A nanobody against an SCP2 domain-containing protein

The starting design is a nanobody that sits against a largely helical face of its target, an SCP2 domain-containing protein from an unclassified Spirochaetota bacterium.

Target sequence: MKFKLLLYILGRKLIKKANSDAEFKKKVSEKNCVVQIKTADNKKGRYYTFSNGTVTSTGGIAQNPAVSLVWKDAKTAFDAMKSGKTMEALQNGSLKLEGDGATALWFAGIAKEAK

Starting nanobody sequence: QVQLVESGGGLVQAGDSLRLSCAASGLTVSTNVMGWFRQAPGREREFVASIAWFGLTEYGTDSVKGRFAISRDNAKNTMYLQMNSLKPEDTAVYYCAALEFLTNSGVRRYWGQGTQVTVSS

Here is the predicted structure of the unmutated complex.
């Protein structure tokens, strides 16, 4: 429950900032893609669709995202995201990337800026 | 070919400082995620610190965060770990690590050979 809520809130922050900050909207417009955050068992997730500067947020699992940020489990994800230790999680394997790593790096930058 | 070469380890006394270096070739320090891990005998390798683009840093524990500082010199393509107020508990082999972000393949992880840090009481 807490993990799903964090993903929902991230979506709201991305959408709000893209609609209110022209410089942020330019950064968001750099890619047309789907970025997914999920648990490895595919039971919990959310995906963010970026299209011509427009951001949408959808609960569930996307079929063909450009990249998936795949957490070992929801508790590990919540603890790491809440404490800001996402890079540690990536280096120790608790977070894995499936797909386009460069898109994940771009997404991490805009997500940090939207907070 | 990616190479990560650590240096600066050694034997010191509790309370001393050391600065570890990780010279990188085959990848660019400023555009990847670089980090330090350590492994004491009989223990699992643990995360110490990382630095990403624009100087974004993370630390493994509050104790390490207050005593250790990760940094980089982009011109020399080198990452550093400044270790202050060393304790016997910091005794370990320290490893440089890199994550290279790849198109269509996620990330690739690289490790250095390690450098021994020994802190005597």
């Amino acid at each position: 429950m807490k993990f799903k809520l964090l993903l929902y809130i991230l979506g709201r922050k991305l959408i709000k900032k893209a609609n209110s900050d022209a410089e942020f909207k330019k950064k968001v417009s750099e890619k047309n893609c789907v970025v997914q955050i999920k648990t490895a068992d595919n039971k919990k997730g959310r995906y963010y669709t970026f299209s011509n500067g427009t951001v949408t947020s959808t609960g569930g699992i996307a079929q063909n995202p450009a990249v998936s940020l795949v957490w070992k489990d929801a508790k590990t994800a919540f603890d790491a995201m809440k404490s800001g230790k996402t890079m540690e999680a990536l280096q120790n394997g608790s977070l894995k990337l499936e797909g386009d790593g460069a898109t994940a790096l771009w997404f991490a930058g805009i997500a940090k800026e939207a907070k | 070919q990616v190479q990560l070469v650590e240096s600066g380890g050694g034997l010191v006394q509790a309370g001393d400082s050391l600065r570890l270096s990780c010279a990188a070739s085959g990848l660019t320090v400023s555009t990847n995620v670089m980090g330090w891990f350590r492994q004491a005998p009989g223990r699992e390798r643990e995360f110490v610190a990382s630095i990403a683009w624009f100087g974004l840093t993370e630390y493994g524990t509050d104790s390490v965060k207050g005593r250790f500082a990760i940094s980089r010199d982009n011109a020399k393509n080198t990452m550093y770990l400044q270790m202050n107020s060393l304790k016997p508990e910091d005794t370990a082999v320290y490893y440089c690590a890199a994550l290279e972000f790849l198109t269509n393949s996620g990330v690739r992880r690289y490790w250095g050979q390690g450098t021994q840090v020994t802190v005597s009481s």

Residues are numbered sequentially along each chain, without an antibody numbering scheme. The nanobody's CDR3 lies over the target's Leu90, Gln91, Leu97 and Leu105 and forms backbone hydrogen bonds with the target loop around Gly99 and Gly101. CDR2 reaches the target's Lys85 to Glu88 on one side and Leu105 to Lys112 on the other, while framework phenylalanines meet the target's Glu88 and Gln91.

Every structure and binding effect described here is computed, and none is measured. Each candidate is built from and compared with the template, meaning the best design so far. All changes are in the nanobody.

The first candidate puts isoleucine in place of Val107 in CDR3 and is predicted to strengthen binding. Valine only grazes the target's Leu97, whereas isoleucine rests against both Leu97 and Leu90. The extra carbon probably helps cover this hydrophobic patch in the present setting. Ile107 enters the template.

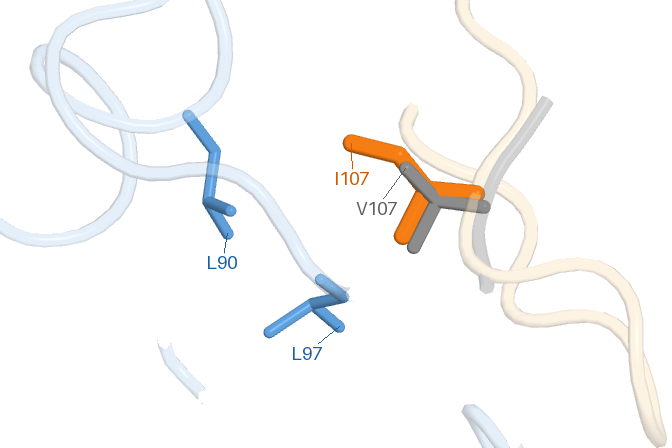
Isoleucine in place of Val107 beside the target's Leu90 and Leu97, with the old side chain gray, the new one orange and target residues blue. Only one of the repeated predictions is pictured each time, with dashes for its possible hydrogen bonds; the text goes by what most predictions agree on, which may be fewer bonds.

Phenylalanine in place of Arg109, also in CDR3, is predicted to improve binding. Arginine lies against the target's Gln91 and hydrogen bonds to the backbone of Leu90. The ring gives up that bond but spreads across Met87, Leu90 and Gln91, a mostly nonpolar surface that seems to suit it better. The nanobody's Phe54 also gains contact with the target's Lys112. Phe109 is kept.

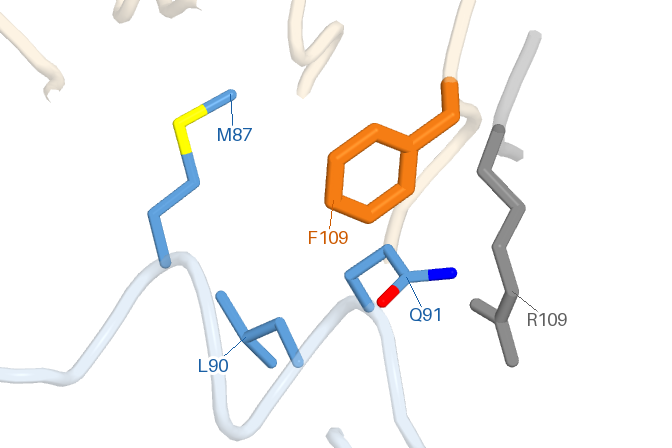
Phenylalanine in place of Arg109, with the target's Met87, Leu90 and Gln91.

The next candidate combines isoleucine in place of Gly35, phenylalanine in place of Leu102, valine in place of Thr103 and arginine in place of Ile107. It is predicted to weaken binding greatly, and no reliable bound arrangement emerges. Arginine would bring a charge to the target's Leu90 and Leu97, and isoleucine adds bulk where CDR1 skims the target's Met87. Either could hurt, as could disturbing the backbone bond from position 102 to the target's Gly101, but the effects cannot be separated. The template stands.

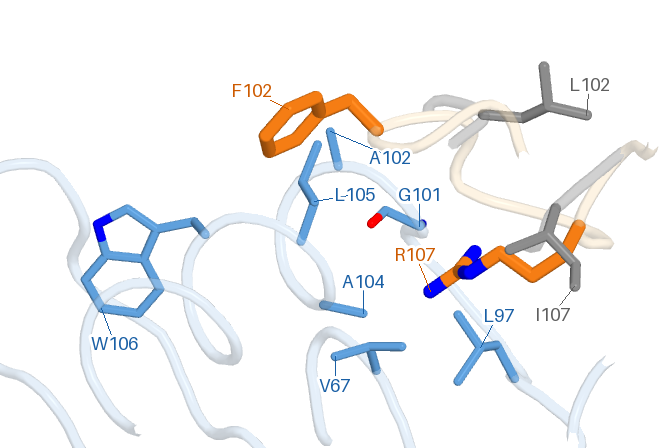
Arginine in place of Ile107 and phenylalanine in place of Leu102, laid onto the earlier pose near target residues including Leu97, Gly101, Ala102 and Leu105.

With isoleucine in place of Glu58 in CDR2 and glutamine in place of Asn104 in CDR3, binding is predicted to be severely impaired. The complex becomes too uncertain to read. In the template, Glu58 hydrogen bonds to the target's Thr86 and to the backbone of Thr86 and Met87, which an isoleucine side chain cannot do. Asn104 merely brushes the target's Gly99, so the lost glutamate is the likelier cause, though it is not tested alone. Neither change is kept.

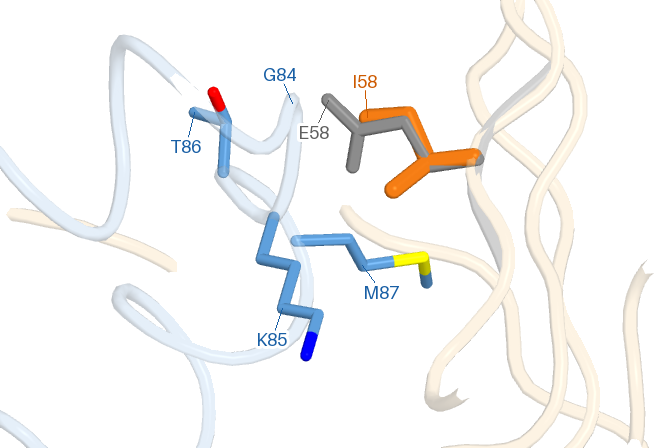
Isoleucine in place of Glu58, laid onto the earlier pose beside the target's Gly84, Lys85, Thr86 and Met87.

Leucine in place of Phe101, together with isoleucine in place of Leu102, is predicted to weaken binding sharply. No dependable placement is found. The Phe101 ring normally sits among the target's Leu97, Gly101 and Leu105, a space that leucine may underfill. Isoleucine branches close to the main chain and might also strain the bond from position 102 to the target's Gly101. The pair is dropped.

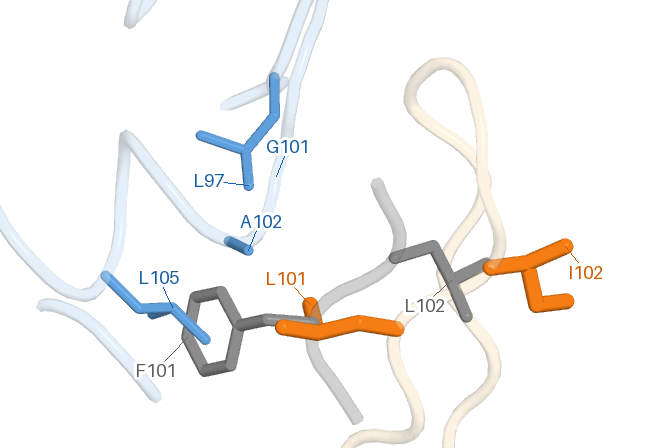
Leucine in place of Phe101 and isoleucine in place of Leu102, with the target's Leu97, Gly101, Ala102 and Leu105.

In CDR2, threonine in place of Ser50 and arginine in place of Glu58 are predicted to impair binding heavily, leaving the docking uncertain. Threonine could crowd the target's Met87, which Ser50 touches. Arginine reverses the charge at position 58, near the target's Lys85, and cannot accept hydrogen bonds as glutamate does. This again suggests, without proving, that Glu58 matters. The template is unchanged.

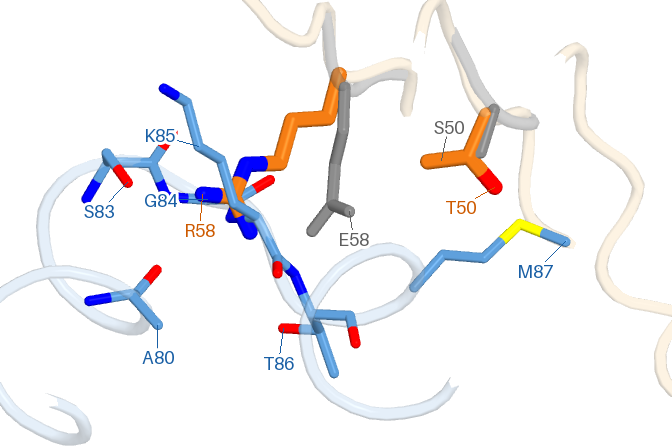
Arginine in place of Glu58 and threonine in place of Ser50, laid onto the earlier pose near target residues including Lys85, Thr86 and Met87.

Leucine in place of Ala52 in CDR2 leaves predicted binding about the same. Neither side chain makes lasting contact with the target here, so the added bulk apparently has nothing to cover. The template keeps alanine.

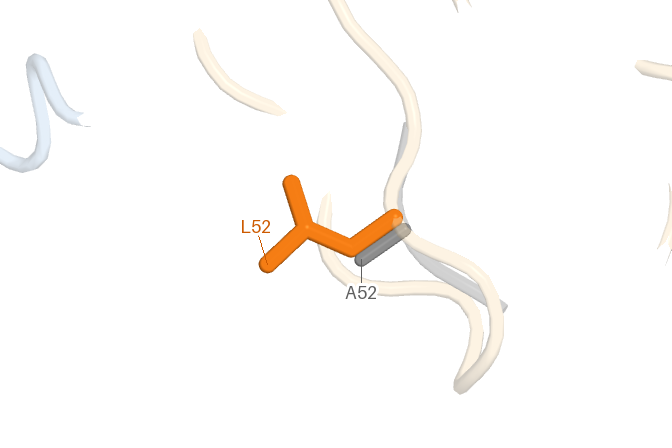
Leucine in place of Ala52, with no target residue close enough to be drawn.

Valine in place of Phe109 is predicted to weaken binding drastically. The nanobody has no trustworthy position on the target. Valine is hydrophobic too, but probably too short to span the target's Met87, Leu90 and Gln91 as the ring does, which suggests that reach and shape count here. Phe109 stays.

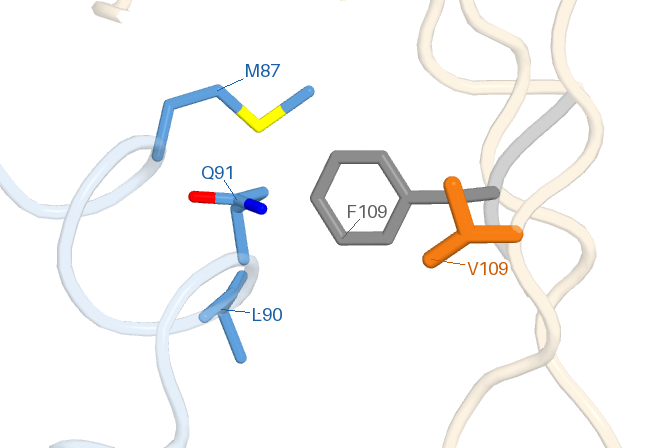
Valine in place of Phe109, with the target's Met87, Leu90 and Gln91.

Predicted binding hardly moves with arginine in place of Phe54 in CDR2. The ring's contacts with the target's Ala108, Gly109 and Lys112 disappear, and the new positive charge lies near the target's Lys27. Both look unfavorable, so the contacts do not explain the result. The change is not adopted.

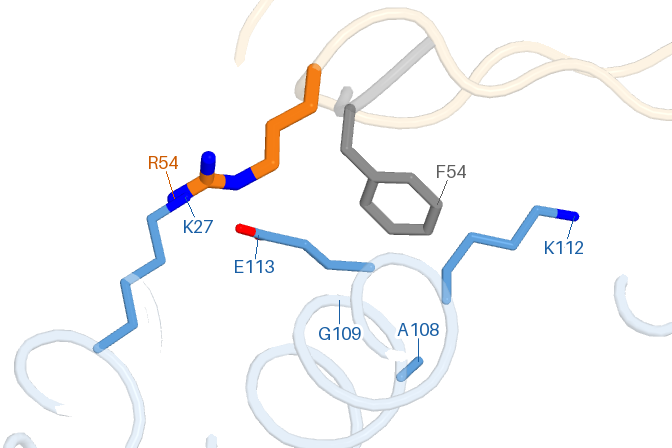
Arginine in place of Phe54, with the target's Lys27, Ala108, Gly109, Lys112 and Glu113.

Glutamine in place of Thr103 in CDR3 is predicted to impair binding. Threonine lightly touches the target from Gly99 through Ala102, while glutamine brushes only Asp100 and Gly101. The longer, more flexible side chain may fit this turn less well, although such faint contacts are thin evidence. Threonine remains.

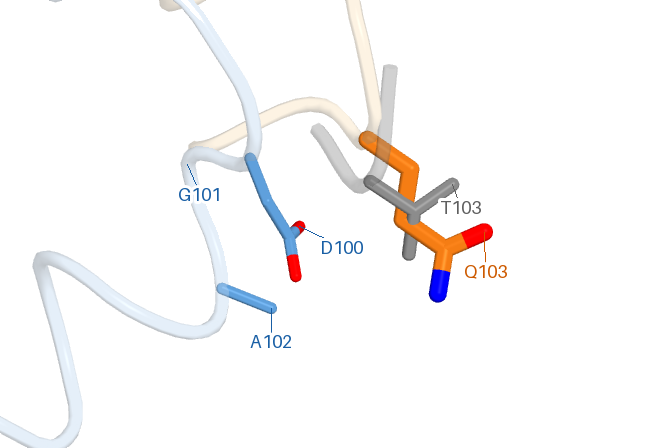
Glutamine in place of Thr103, with the target's Asp100, Gly101 and Ala102.

A candidate with leucine in place of Ala52 and glycine in place of Asn104 is predicted to strengthen binding. Leu52 still makes no lasting contact, but Gly104 forms a backbone hydrogen bond to the target's Asp100, where asparagine only skimmed Gly99. The nanobody's Trp53 and Leu99 also gain contact with the target's Ala108 and Leu90, respectively. Since Leu52 alone was neutral, glycine probably supplies the gain, perhaps by letting the loop bend closer. Both changes pass into the template.

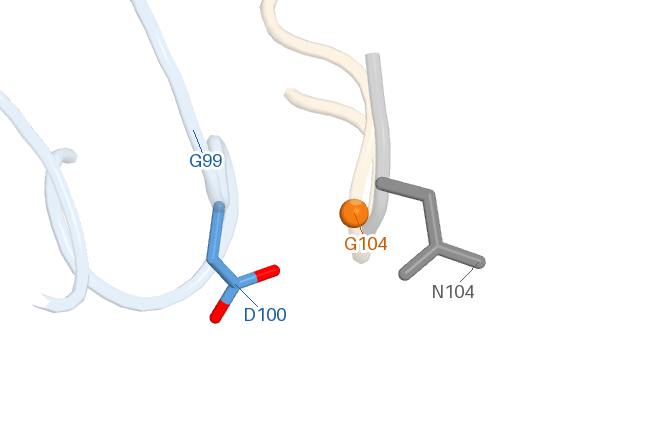
Glycine in place of Asn104, with the target's Gly99 and Asp100.

Phenylalanine in place of Tyr59 in CDR2 has no appreciable effect on predicted binding. Both residues only graze the target's Lys85, so the hydroxyl appears to contribute little. Tyrosine is retained.

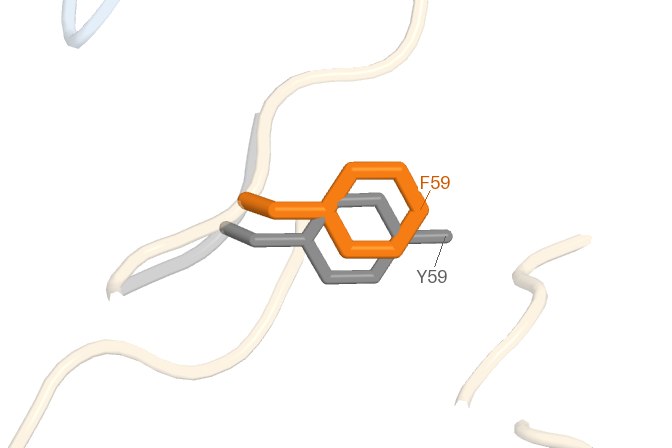
Phenylalanine in place of Tyr59, with no target residue near enough to be drawn.

Leucine in place of the nanobody's Ala97, at the base of CDR3, is predicted to weaken binding. Alanine scarcely reaches the target's Met87, while leucine presses against Met87 and Gln91. The nanobody's Leu99 also gains contact with Met87, but Phe109 loses it. With these neighbors, the extra bulk may displace existing packing more than add to it. The change is set aside.

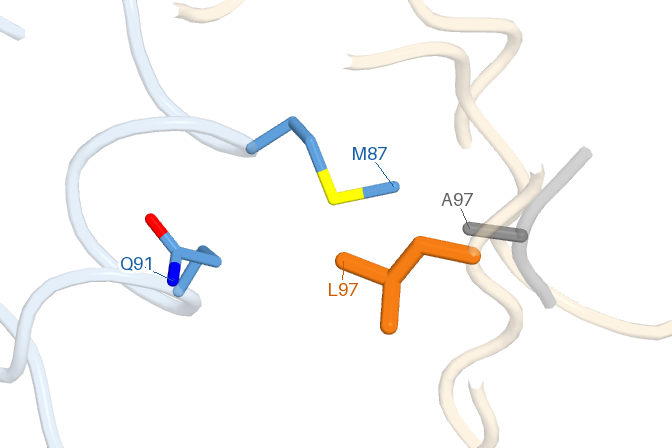
Leucine in place of the nanobody's Ala97, with the target's Met87 and Gln91.

Tyrosine in place of Leu99 in CDR3 is predicted to impair binding. Leucine touches the target's Leu90, whereas tyrosine covers Met87, Leu90 and Gln91 and hydrogen bonds to the backbone of Met87 and Gln91. However, the nanobody's Phe37 and Phe109 lose the target's Met87, and Ile107 loses Leu90. A residue can gain contacts at its neighbors' expense, and that seems to happen here. Leucine stays in the template.

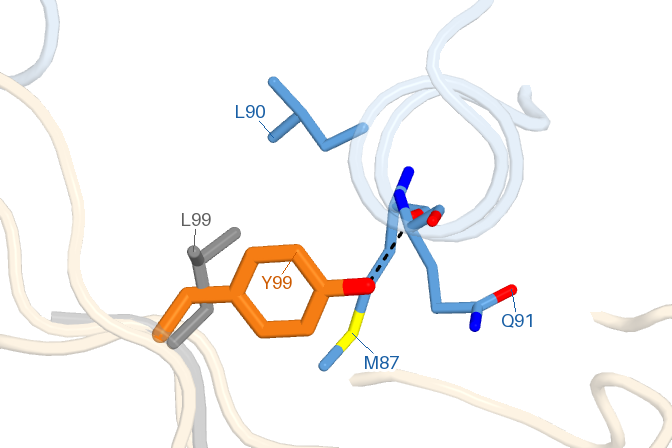
Tyrosine in place of Leu99, with the target's Met87, Leu90 and Gln91.

Threonine in place of Ala98 and leucine in place of Phe109, both in CDR3, are predicted to weaken binding greatly. No convincing complex forms. Ala98 has only a glancing contact with the target's Met87, while Phe109 covers Met87, Leu90 and Gln91. Losing the ring is a plausible cause given the valine result, though threonine may contribute. Both are discarded.

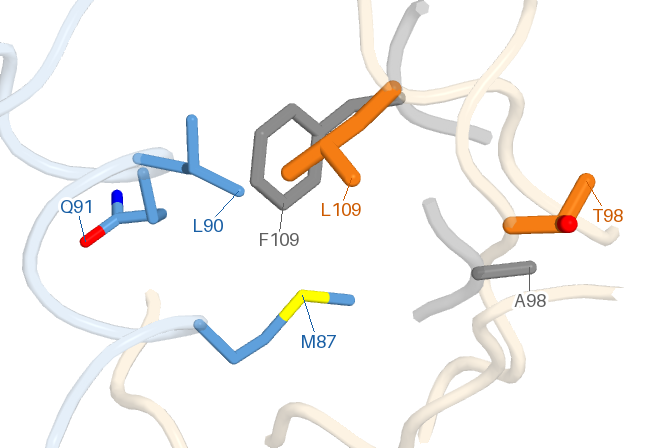
Leucine in place of Phe109 and threonine in place of Ala98, with the target's Met87, Leu90 and Gln91.

Another candidate carries tyrosine in place of Ser50, serine in place of Leu99, arginine in place of Gly104 and leucine in place of Phe109. Binding is predicted to be far weaker, with no well-defined docking. The changes add bulk against the target's Met87, shrink side chains that cover its Leu90 and replace the flexible glycine bonded to its Asp100. No single one can be blamed, and none is carried forward.

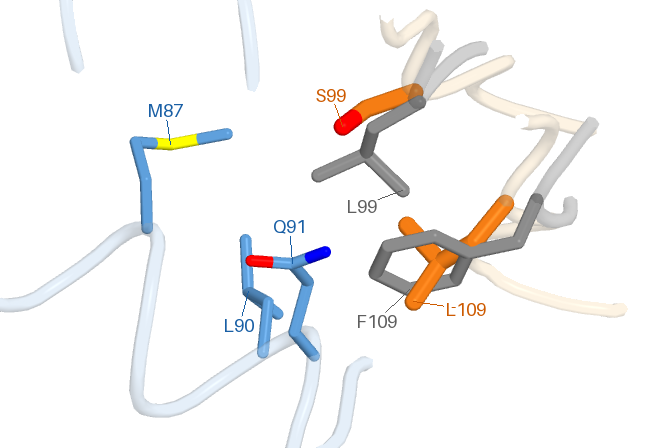
Leucine in place of Phe109 and serine in place of Leu99, with the target's Met87, Leu90 and Gln91.

Alanine in place of Val33, leucine in place of Ala97, tyrosine in place of Leu99 and valine in place of Ile107 are together predicted to improve binding. Leu97 now rests against the target's Gln91, and Tyr99 covers Met87, Leu90 and Gln91 while hydrogen bonding to the Met87 backbone. Ala33 in CDR1 largely withdraws from the target's Met87, and Val107 holds isoleucine's contacts with the target's Leu90 and Leu97. The nanobody's Leu52, Glu58 and Phe101 gain contact with Met87 as Phe37 and Phe47 lose it, and Trp53 loses the target's Ala108.

The nanobody's Leu97 and Tyr99 were each unfavorable alone, so the smaller residues at positions 33 and 107 may make room for them. The credit belongs to the combination, which becomes the template.

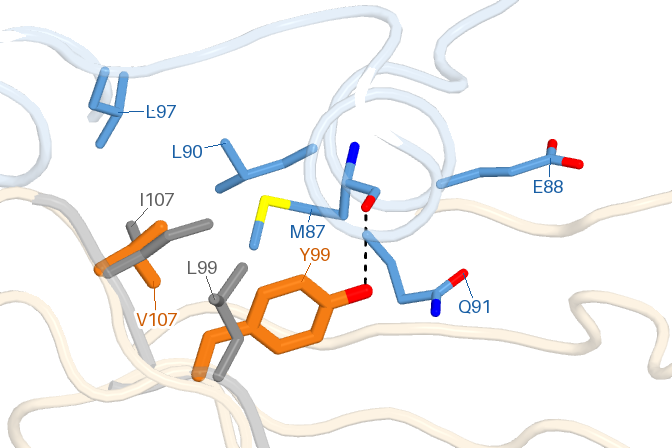
Tyrosine in place of Leu99 and valine in place of Ile107, with the target's Met87, Glu88, Leu90, Gln91 and Leu97.

Arginine in place of Ser30 in CDR1 is predicted to strengthen binding. Serine makes no lasting contact, and arginine only brushes the target's Leu105, but the nanobody's Leu52 now settles against Leu105 too. The benefit may be indirect, as arginine's own contact explains little. The change is kept.

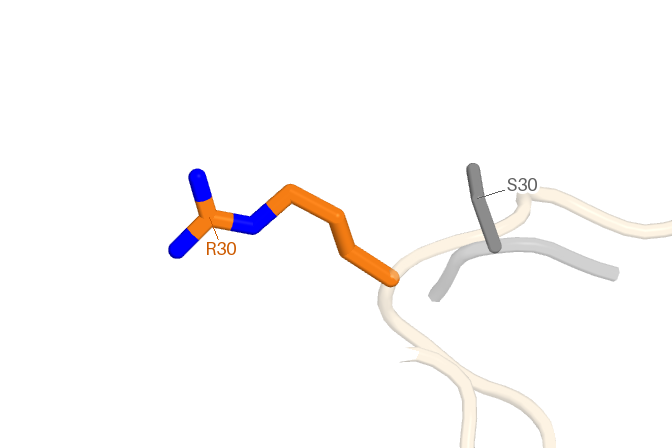
Arginine in place of Ser30, with the old nanobody laid onto the new pose and no target residue close enough to be drawn.

This last candidate is the best overall. It is predicted to bind far more strongly than the starting design, and its interface is modelled with confidence. It differs from the start by Arg30, Ala33, Leu52, Leu97, Tyr99, Gly104 and Phe109, with position 107 back at valine.

Final nanobody sequence: QVQLVESGGGLVQAGDSLRLSCAASGLTVRTNAMGWFRQAPGREREFVASILWFGLTEYGTDSVKGRFAISRDNAKNTMYLQMNSLKPEDTAVYYCLAYEFLTGSGVRFYWGQGTQVTVSS

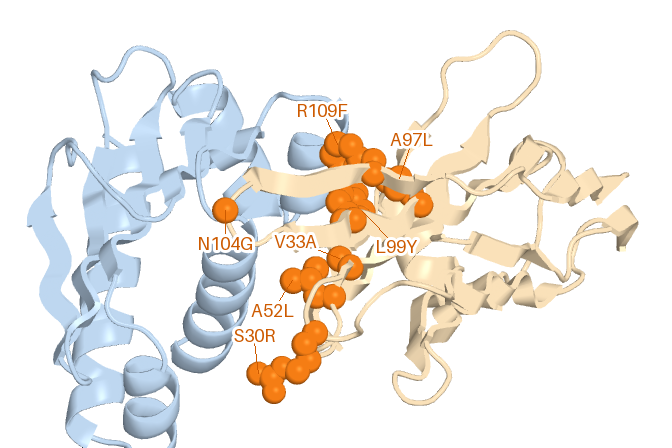
The whole final complex, with the target pale blue, the nanobody pale orange and the side chains that differ from the start as orange spheres.

The predictions favor a binder that closely covers the target's Met87, Leu90, Gln91, Leu97 and Leu105. On the nanobody, that means aromatic rings at positions 109 and probably 101, an aliphatic residue at 107, and Leu97 and Tyr99 when accompanied by the smaller Ala33 and Val107. Around this patch, they favor Glu58 hydrogen bonding to the target's Thr86 and Met87, and a CDR3 backbone bonded along the target's Gly99 to Ala102, with threonine at nanobody position 103 and glycine at 104. Arg30 helps at the edge, while positions 54 and 59 tolerate the changes tried.

The predictions argue against shrinking Phe109, or enlarging nanobody position 97 or 99 in isolation. Replacing Glu58 or Phe101, enlarging Ser50 and putting a charge at 107 also look risky, although these were tried only alongside other changes. Above all, they favor side chains sized to share the surface around the target's Met87 and Leu90 without crowding one another.